Editing a nanobody against a Streptomyces condensation domain-containing protein

The target was a condensation domain-containing protein from an unclassified Streptomyces, possibly a single domain of it.

Target sequence: MTETRAPVFGLVTPEDWYRIPLLPQERREASVAALIKRQFAGVDDQPVLKRKAEEQLLGAAEAGVEQGGVVLYLSFLEAAGIPLSASLLVTRLQRAFDSLDAVVALAGSGEVEPVRLPAAGPAARLRRTERPKQSRKLGTEFDDTIVEYFVPVPDREEVLHLTFSTPLEPIADAMVQLFDAVAGTLRWHQPTEGSAQ

Starting nanobody, numbered sequentially along the chain: QVQLQESGGGLVQAGDSLRLSCAASGRTSNIYDMGWFRQAPGKEREFVAASGGSARYADSVKGRFTISRNNAKNTVYLQMNSLKPEDTAVYYCVALDREVNRREGSVKLTDYWGQGTQVTVSS

Folding the sequences together gives this model.
């Protein structure tokens, strides 16, 4: 089906969060290239590091596509390379399920906390920690902090799924407050509103 | 398209153990996760455990219940130790099927439920 042209949602994110549309592929690749150009502006003597960083970001974006994501946001620490401070993956869930609680428990890792977002309406929220699997398992004491939102889309058989993540355990509570603030800006647009600009 | 069959329920004494099993059959290739919910008389259905990448438990059963999964057999198990009368409920197996549509950028989620197996813990 040619979907209803993108149930348009808006989020207000910090200016230093970089948005990567995951579809179509050419937009995804152009966005990663632009991000690398920005992150390495004025860094002319590290072509191997720049190339490796681009491969890693393309890999992260492709992993988002494999999870069914539509947009990925990334935020970085102010260090050489691409050290993440936060990420947000947005996924559209088609509602073919009878129990949202079962979906949240099995897809999201446990019991839900019902919340009401100011503009987007009722949602399910959860927070968890997760030990890094591969590259950071040994030699690191820091777990990833995950915040998930499941937000039913008005008048559609869809649920919007937001997955926020940060590796910054020492300031996790502050990062979670930021994630909750970003989720709180979620709102729905009609497609004709999108075309009016 | 997915059928779930629970077994292992029954009547036991407080302090006893039981092991529940749930086998999935049919179109199982897209099963993402499996788990257990329970419903006591007059209460709402509640989450018990999920197998996922890391096992997850409701607070009321942590330390007493252990979930495990045999992916080759599409079977999930719930080992229930130190049972209490409060654990009396119908236990439902749940499987979550996850189909990704990469071209549209969407995920179709379907939950499948077993018929339930009764666990009764007498004092």
């Amino acid at each position: 089906m040619t979907e209803t042209r993108a149930p348009v949602f808006g989020l207000v994110t910090p200016e230093d969060w970089y948005r990567i549309p995951l579809l179509p592929q050419e937009r995804r690749e152009a966005s990663v290239a632009a991000l690398i150009k920005r992150q390495f502006a004025g860094v002319d003597d590290q072509p191997v590091l720049k190339r490796k960083a681009e491969e890693q970001l393309l890999g992260a974006a492709e992993a988002g596509v494999e999870q069914g994501g539509v947009v990925l946001y990334l935020s970085f620490l102010e260090a050489a390379g691409i050290p993440l401070s936060a990420s947000l993956l947005v996924t559209r869930l088609q509602r073919a399920f009878d129990s949202l609680d079962a979906v949240v428990a099995l897809a999201g890792s446990g019991e839900v906390e019902p919340v009401r977002l100011p503009a987007a309406g009722p949602a399910a929220r959860l927070r968890r920690t997760e030990r890094p699997k591969q590259s950071r398992k040994l030699g690191t004491e820091f777990d990833d902090t995950i915040v998930e939102y499941f937000v039913p889309v008005p008048d559609r058989e869809e649920v919007l799924h937001l997955t926020f993540s940060t590796p910054l355990e020492p300031i996790a509570d502050a990062m979670v407050q930021l994630f909750d603030a970003v989720a709180g800006t979620l709102r729905w647009h009609q497609p004709t509103e999108g075309s009016a600009q | 398209q997915v059928q779930l069959q629970e077994s292992g329920g029954g009547l036991v004494q407080a302090g006893d153990s039981l092991r529940l099993s749930c086998a999935a059959s049919g179109r199982t290739s897209n099963i993402y996760d499996m788990g257990w919910f329970r419903q006591a008389p007059g209460k709402e259905r509640e989450f018990v455990a999920a197998s996922g990448g890391s096992a997850r438990y409701a607070d009321s059963v942590k330390g007493r219940f252990t979930i495990s999964r045999n992916n080759a057999k599409n079977t999930v198990y719930l080992q229930m130790n130190s049972l209490k009368p409060e654990d009396t409920a119908v236990y439902y197996c749940v499987a979550l099927d996850r189909e990704v549509n990469r071209r549209e950028g969407s995920v179709k989620l379907t939950d499948y439920w077993g018929q339930g197996t009764q666990v009764t813990v007498s004092s």

All structures and binding outcomes described here were predicted by computation, and none was measured.

Trial 1 made the edit S54Y in CDR2, and computed binding stayed level with the starting design, which remained the baseline. Binder Ser54 had no consistent partner, and the larger tyrosine only grazed target Ser109, Arg128 and Thr129. Elsewhere, the backbone of binder Gly105 lost its hydrogen bond to target Arg92. The ring apparently reached the target without finding a surface to settle against.

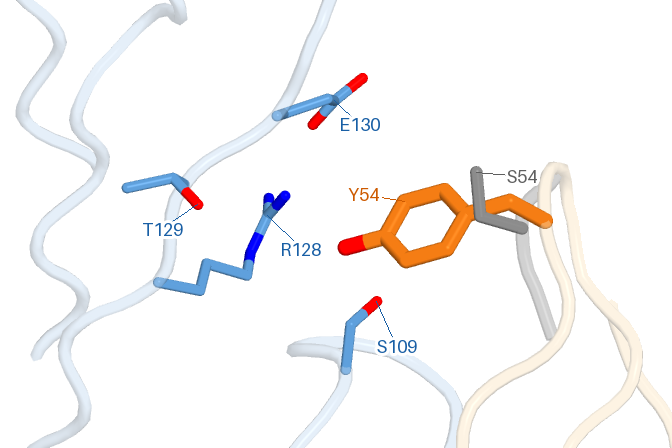
S54Y with target Ser109, Arg128, Thr129 and Glu130, showing the old side chain in gray, the new one in orange and target residues in blue. These views use one predicted model apiece and draw its polar contacts as dashes; a bond that most other predictions lack is treated as absent in the text.

Trial 2 introduced R102I in CDR3, with a neutral predicted effect. Binder Arg102 had rested against Val65 and Glu66 on a target helix, whereas isoleucine only brushed target Leu23 and Val65. Giving up both the charge and the packing cost little, which suggested that this contact was peripheral. The edit was not kept.

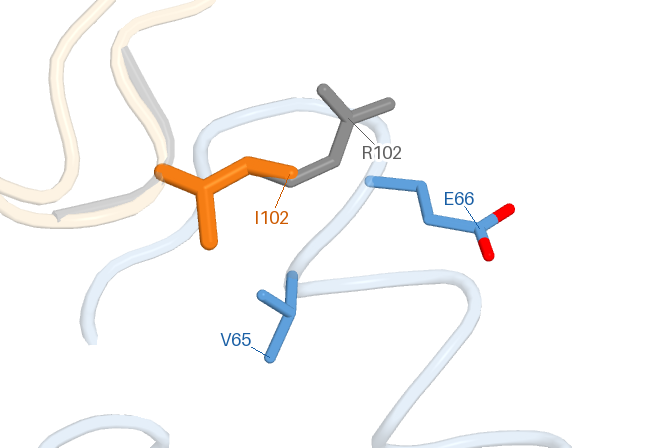
R102I beside target Val65 and Glu66.

Trial 3 reversed the charge at the same position with R102E, and the modelled interaction was about as strong as the baseline's. Glutamate lay against target Val65 and Glu66 as arginine had, and binder Arg56 gained a hydrogen bond to target Ser109. Had attraction to target Glu66 mattered much, an acidic replacement should have been costly. The baseline retained its arginine.

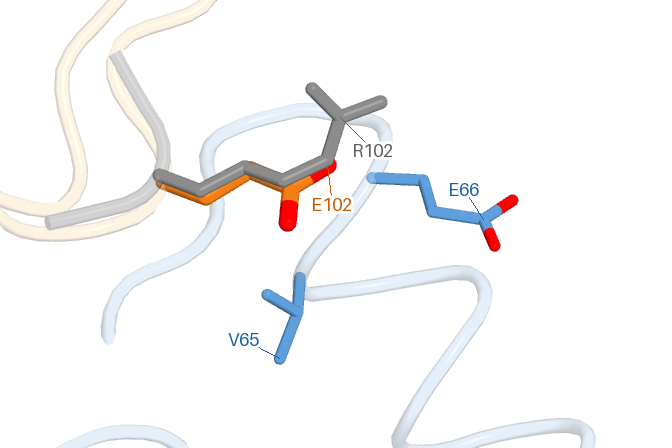
R102E beside target Val65 and Glu66.

In trial 4, R56S in CDR2 left computed binding essentially unchanged and was not adopted. Binder Arg56 had hydrogen-bonded to the backbone of target Ala105 and Leu106, near the end of a helix. Serine lost those bonds but still met target Ser109, while binder Ala50 came against target Leu106. That new nonpolar contact may have offset the loss.

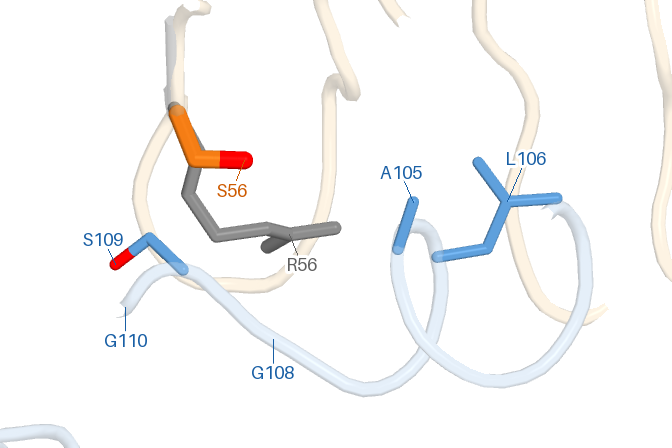
R56S with target Ala105, Leu106, Gly108, Ser109 and Gly110.

Trial 5, T110Y in CDR3, was computed to be strongly unfavorable and was discarded. Binder Thr110 had made only glancing contact with target Ala96 and Phe97. The variant could not be placed reliably on the target, so there were no trustworthy new contacts to explain the result.

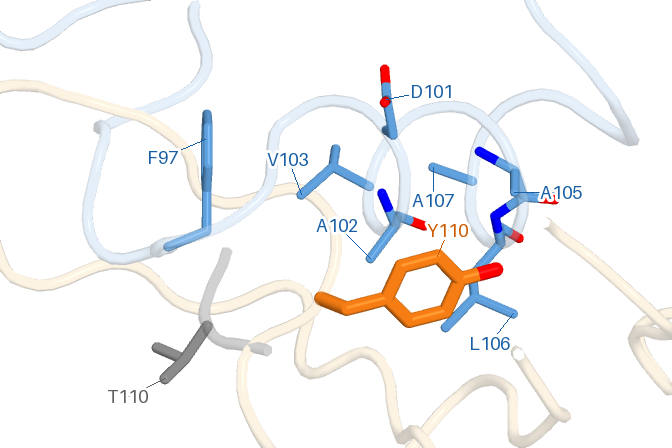
T110Y laid onto the baseline's pose, with target Phe97, Asp101, Ala102, Val103, Ala105, Leu106 and Ala107.

Trial 6 tested A95I in CDR3, which scored alongside the baseline and did not replace it. Binder Ala95 had just reached target Leu106, and isoleucine had no stable target contact. Binder Phe37 and Ala50 gained packing against target Leu106, and binder Arg56 bonded to the backbone of target Gly108. In exchange, binder Leu96 left target Ala107, and binder Leu109 and Asp111 lost hydrogen bonds to target Phe97 and Ser99, respectively. These shifts seemed to cancel.

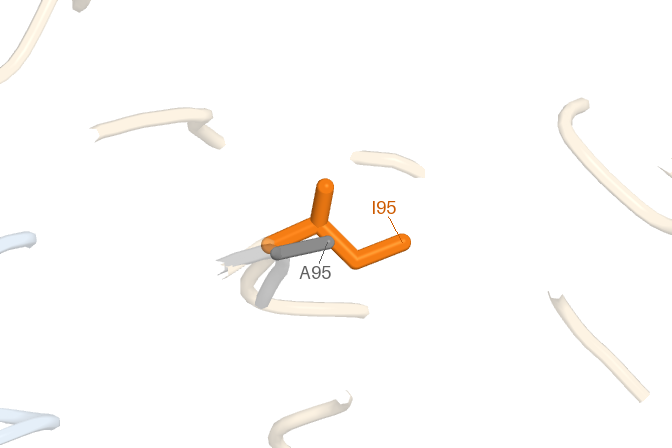
A95I, with no target residue near enough to be drawn.

With D33N in CDR1, trial 7 saw computed binding go up. Binder Asp33 had leaned on target Leu106, and asparagine kept that contact while adding a hydrogen bond to the same residue's backbone. Carbonyl oxygens near the end of a helix often lack partners, and an amide can donate a hydrogen bond to them where a carboxylate cannot. Removing a charge beside a hydrophobic side chain may also have helped. This variant became the baseline.

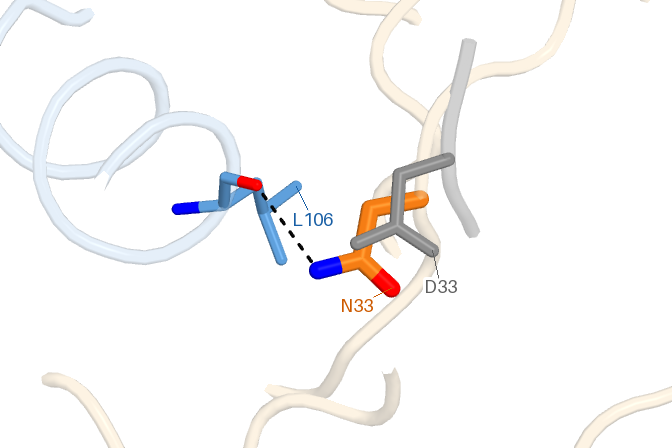
D33N beside target Leu106.

Trial 8 repeated S54Y on the new baseline, and the predicted effect was positive. Where serine had lacked a regular contact, binder Tyr54 now lay against Glu130 on a target strand, although binder Tyr32 lost contact with target Ala107. The firmer seating of the ring probably accounted for the difference from trial 1, so the value of this edit appeared to depend on the presence of D33N. Both were carried forward.

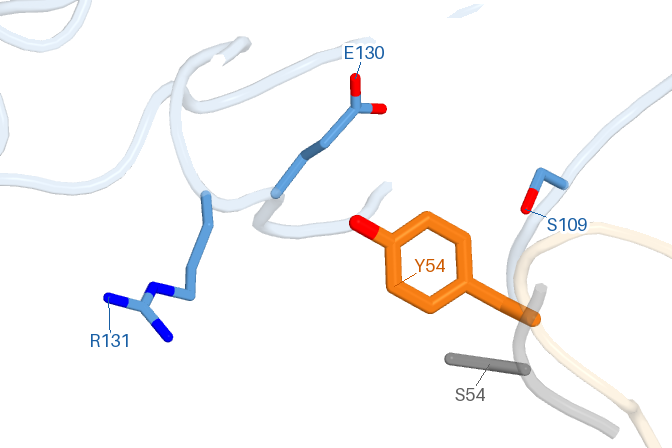
S54Y with target Ser109, Glu130 and Arg131.

Trial 9 combined G53S in CDR2 with S106Y in CDR3, and the modelled interaction got stronger. Binder position 53 had no lasting target contact before or after. Binder Ser106 had met target Gln94, while tyrosine covered both that residue and target Arg92, and binder Tyr32 returned to target Ala107. An aromatic ring suits the long side chains projecting from this strand, which offered a plausible explanation, but neither edit was tested alone. The pair entered the baseline.

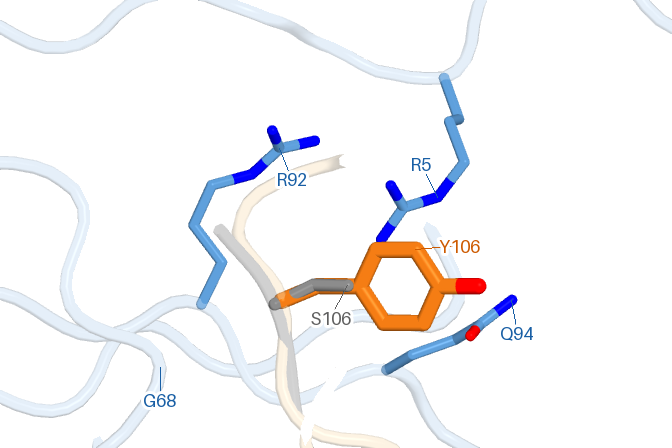
S106Y with target Arg5, Gly68, Arg92 and Gln94.

Trial 10 paired L96F with K108H in CDR3, and computed binding went down sharply. Binder Leu96 had nestled among target Val103, Leu106 and Ala107; phenylalanine exchanged the last of these for target Phe97. Binder Lys108 had contacted target Ala96, whereas histidine met target Arg95. Binder Leu109 also lost target Val103, binder Phe37 lost target Asp101, and binder Arg56 shifted its packing from target Gly110 to Gly108. The bulkier phenylalanine may have disturbed a close fit against the helix, though the edits could not be judged separately. Neither was kept.

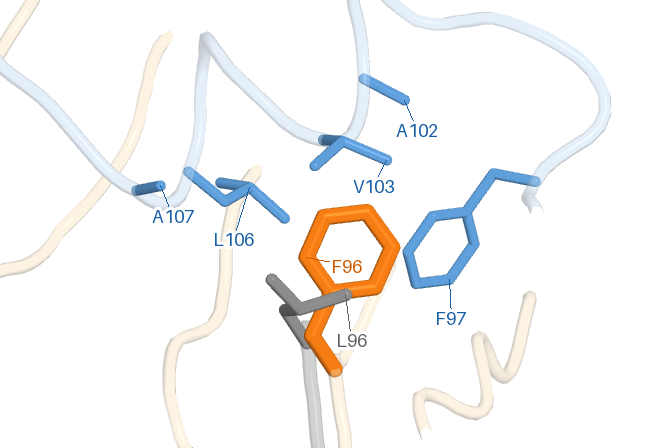
L96F among target Phe97, Ala102, Val103, Leu106 and Ala107.

Trial 11 returned to T110Y, which scored far below the baseline and was dropped. Tyrosine sat against target Ala96, where threonine had only skimmed target Ala96 and Phe97, and binder Val100 lost contact with target Gln67. These modest changes did not explain so large a penalty. Since trial 5 had gone the same way, the small, branched threonine may have been supporting the shape of CDR3.

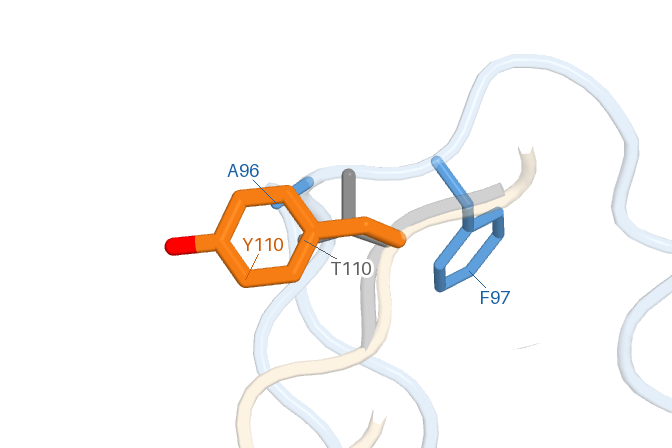
T110Y beside target Ala96 and Phe97.

In trial 12, the predicted effect of R103W in CDR3 was negative, and the baseline stood. Both arginine and tryptophan made only marginal contact with target Leu23, while binder Tyr54 moved from target Glu130 to Gly110. The local contacts gave no clear cause, although a large hydrophobic ring has little to offer when it finds no surface to cover.

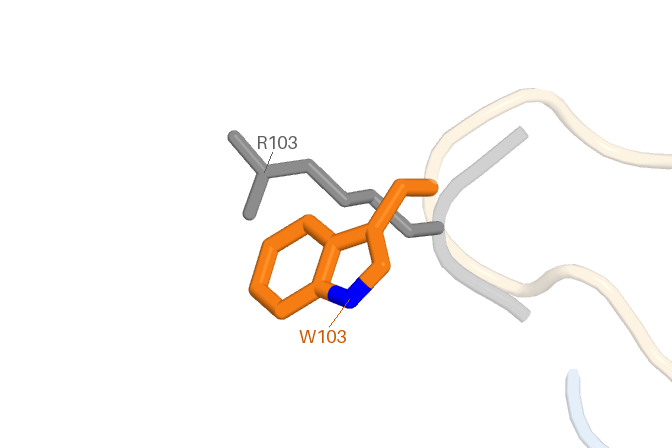
R103W, with no target residue within drawing range.

Trial 13 brought together Y106F and L109R in CDR3, and the modelled interaction got much weaker. Binder Phe106 preserved the tyrosine's contacts with target Arg92 and Gln94. Binder Leu109 had fitted against target Leu93, Phe97 and Val103, with main-chain hydrogen bonds to target Gln94, Ala96 and Phe97. Arginine lost those bonds and the contact with target Val103. Binder Asp111 and Arg56 also lost packing against target Phe97 and Gly110, respectively. Placing a charge in a hydrophobic patch was the likelier cause, although it was not isolated. Both edits were set aside.

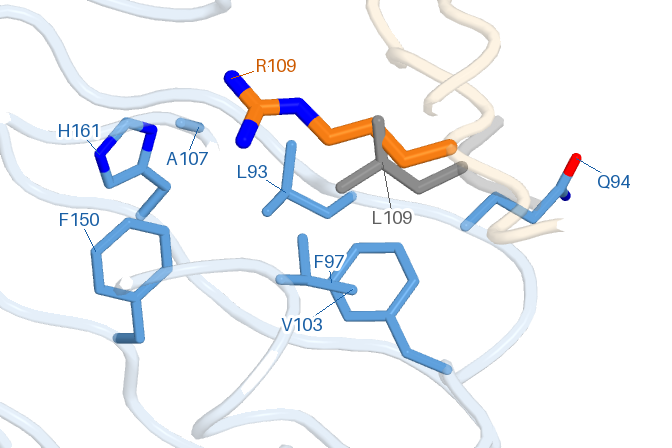
L109R with target Leu93, Gln94, Phe97, Val103, Ala107, Phe150 and His161.

Trial 14, Y106T with D111L in CDR3, was computed to be roughly neutral. Threonine still contacted target Arg92 and Gln94. Binder Asp111 had bonded to the backbone of target Asp98 and Ser99 while sitting near the negative charge of the former. Leucine traded the bonds and the likely repulsion for packing across target Phe97, Ser99, Ala102 and Val103. Binder Trp113 gained a hydrogen bond to target Asp98, but binder Phe37 lost target Asp101 and Ala105, and binder Leu109 lost target Val103. Gains and losses appeared to balance, and the baseline was retained.

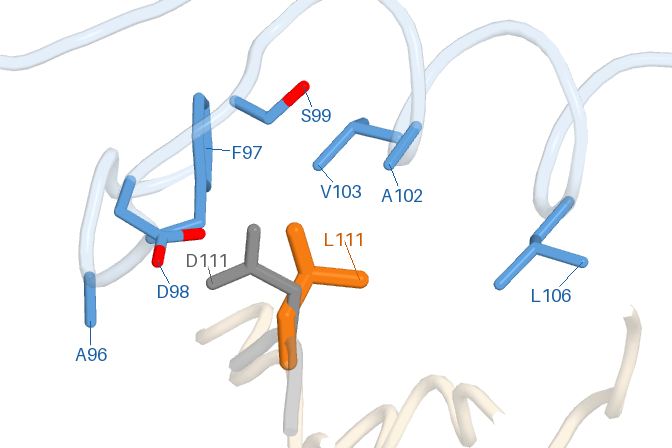
D111L with target Ala96, Phe97, Asp98, Ser99, Ala102, Val103 and Leu106.

Trial 15 joined Y32D in CDR1 to R56S in CDR2, and the predicted effect was strongly negative. Binder Tyr32 had rested on target Ala107, but aspartate found no regular partner. Binder Ser56 kept target Ser109 while losing the arginine's packing against target Gly110 and its bonds to the backbone of target Ala105 and Gly110. The neutral result of R56S in trial 4 cast suspicion on Y32D, but the arginine's contacts had changed since then, so either edit could have contributed. The pair was rejected.

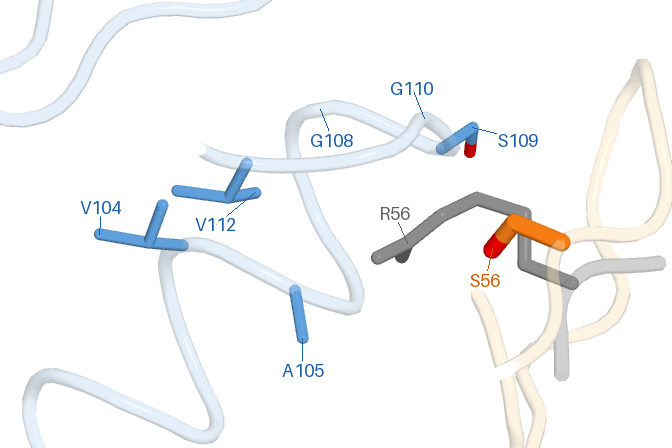
R56S with target Val104, Ala105, Gly108, Ser109, Gly110 and Val112.

In trial 16, L109F in CDR3 made no appreciable difference to computed binding, and leucine stayed in the baseline. Phenylalanine kept target Leu93 and Val103 and lay against target Ala107 in place of Phe97. Its main chain still bonded to target Phe97, but no longer to target Gln94 or Ala96. Set beside trial 13, this suggested that hydrophobic character mattered more here than exact shape.

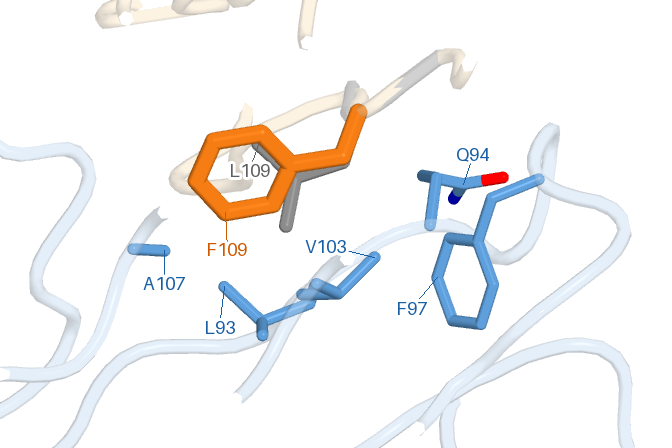
L109F among target Leu93, Gln94, Phe97, Val103 and Ala107.

Trial 17 applied A95I and V107F in CDR3, a combination computed to be highly unfavorable. Binder position 95 remained at the fringe of target Leu106. Binder Val107 had sat against target Gly68, Thr91 and Leu93; phenylalanine swapped the glycine for target Arg92 and kept the main-chain bonds to target Arg92 and Gln94. Binder Lys108 gained contact with target Gln94, but binder Leu109 lost its bond to that residue, and binder Arg56 let go of target Gly110. Because A95I had been neutral on an earlier baseline, an oversized ring at position 107 was the more probable cause. Neither edit went forward.

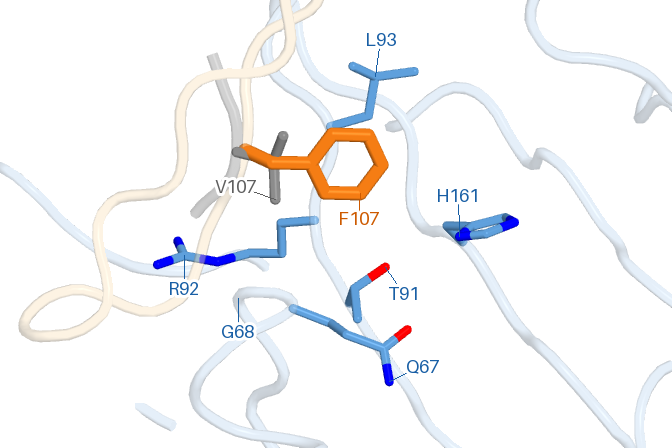
V107F with target Gln67, Gly68, Thr91, Arg92, Leu93 and His161.

Trial 18 made N33E and G35F in CDR1, and computed binding went far down, leaving the baseline in place. Glutamate, which cannot donate a hydrogen bond as asparagine does, lost the bond to the backbone of target Leu106 and scarcely reached that residue. Binder Gly35 had only bordered target Leu106, whereas phenylalanine pressed against target Ala105. Binder Tyr32 moved from target Ala107 to Leu106, binder Arg56 gained target Gly108, and binder Phe37 and Tyr54 lost target Ala102 and Glu130, respectively. The missing donor, the added bulk or both could have unsettled the fit.

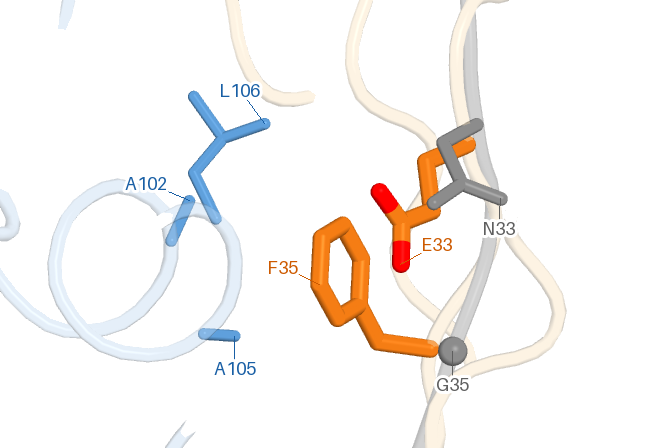
G35F and N33E with target Ala102, Ala105 and Leu106.

The best design overall came from trial 9 and carried D33N, G53S, S54Y and S106Y. Its predicted binding was far above that of the starting nanobody, and its interface was modelled with confidence.

Final sequence: QVQLQESGGGLVQAGDSLRLSCAASGRTSNIYNMGWFRQAPGKEREFVAASGSYARYADSVKGRFTISRNNAKNTVYLQMNSLKPEDTAVYYCVALDREVNRREGYVKLTDYWGQGTQVTVSS

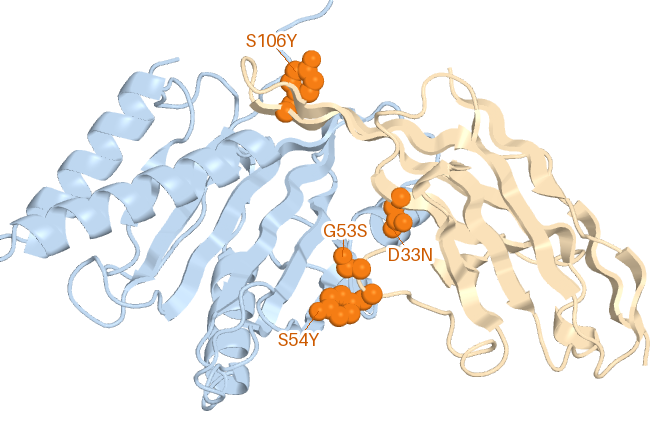
The whole final complex, with the target in pale blue, the binder in pale orange and the side chains that differ from the start as orange spheres.

The predictions favored a binder that paired its CDR3 main chain with the target strand and loop from Arg92 to Phe97 while covering the target helix from Asp101 to Ala107. Along the strand, they favored a compact hydrophobic residue at binder position 107 and a larger one, leucine or phenylalanine, at 109. Against the helix, binder Tyr32, Val94 and Leu96 and the framework aromatics Phe37, Phe47 and Trp113 supplied the packing, and a neutral hydrogen-bond donor was preferred at position 33. At the rim, binder Tyr54 helped once Asn33 was present, and Tyr106 was favored in combination with Ser53. Binder position 102 accepted positive, negative and nonpolar side chains alike.

The clearest things to avoid, by these predictions, were tyrosine at binder position 110 and, less severely, tryptophan at 103. With the caution due to paired edits, they also argued against bulky rings at binder positions 35, 96 and 107, a positive charge at 109, and acidic side chains at 32 and 33.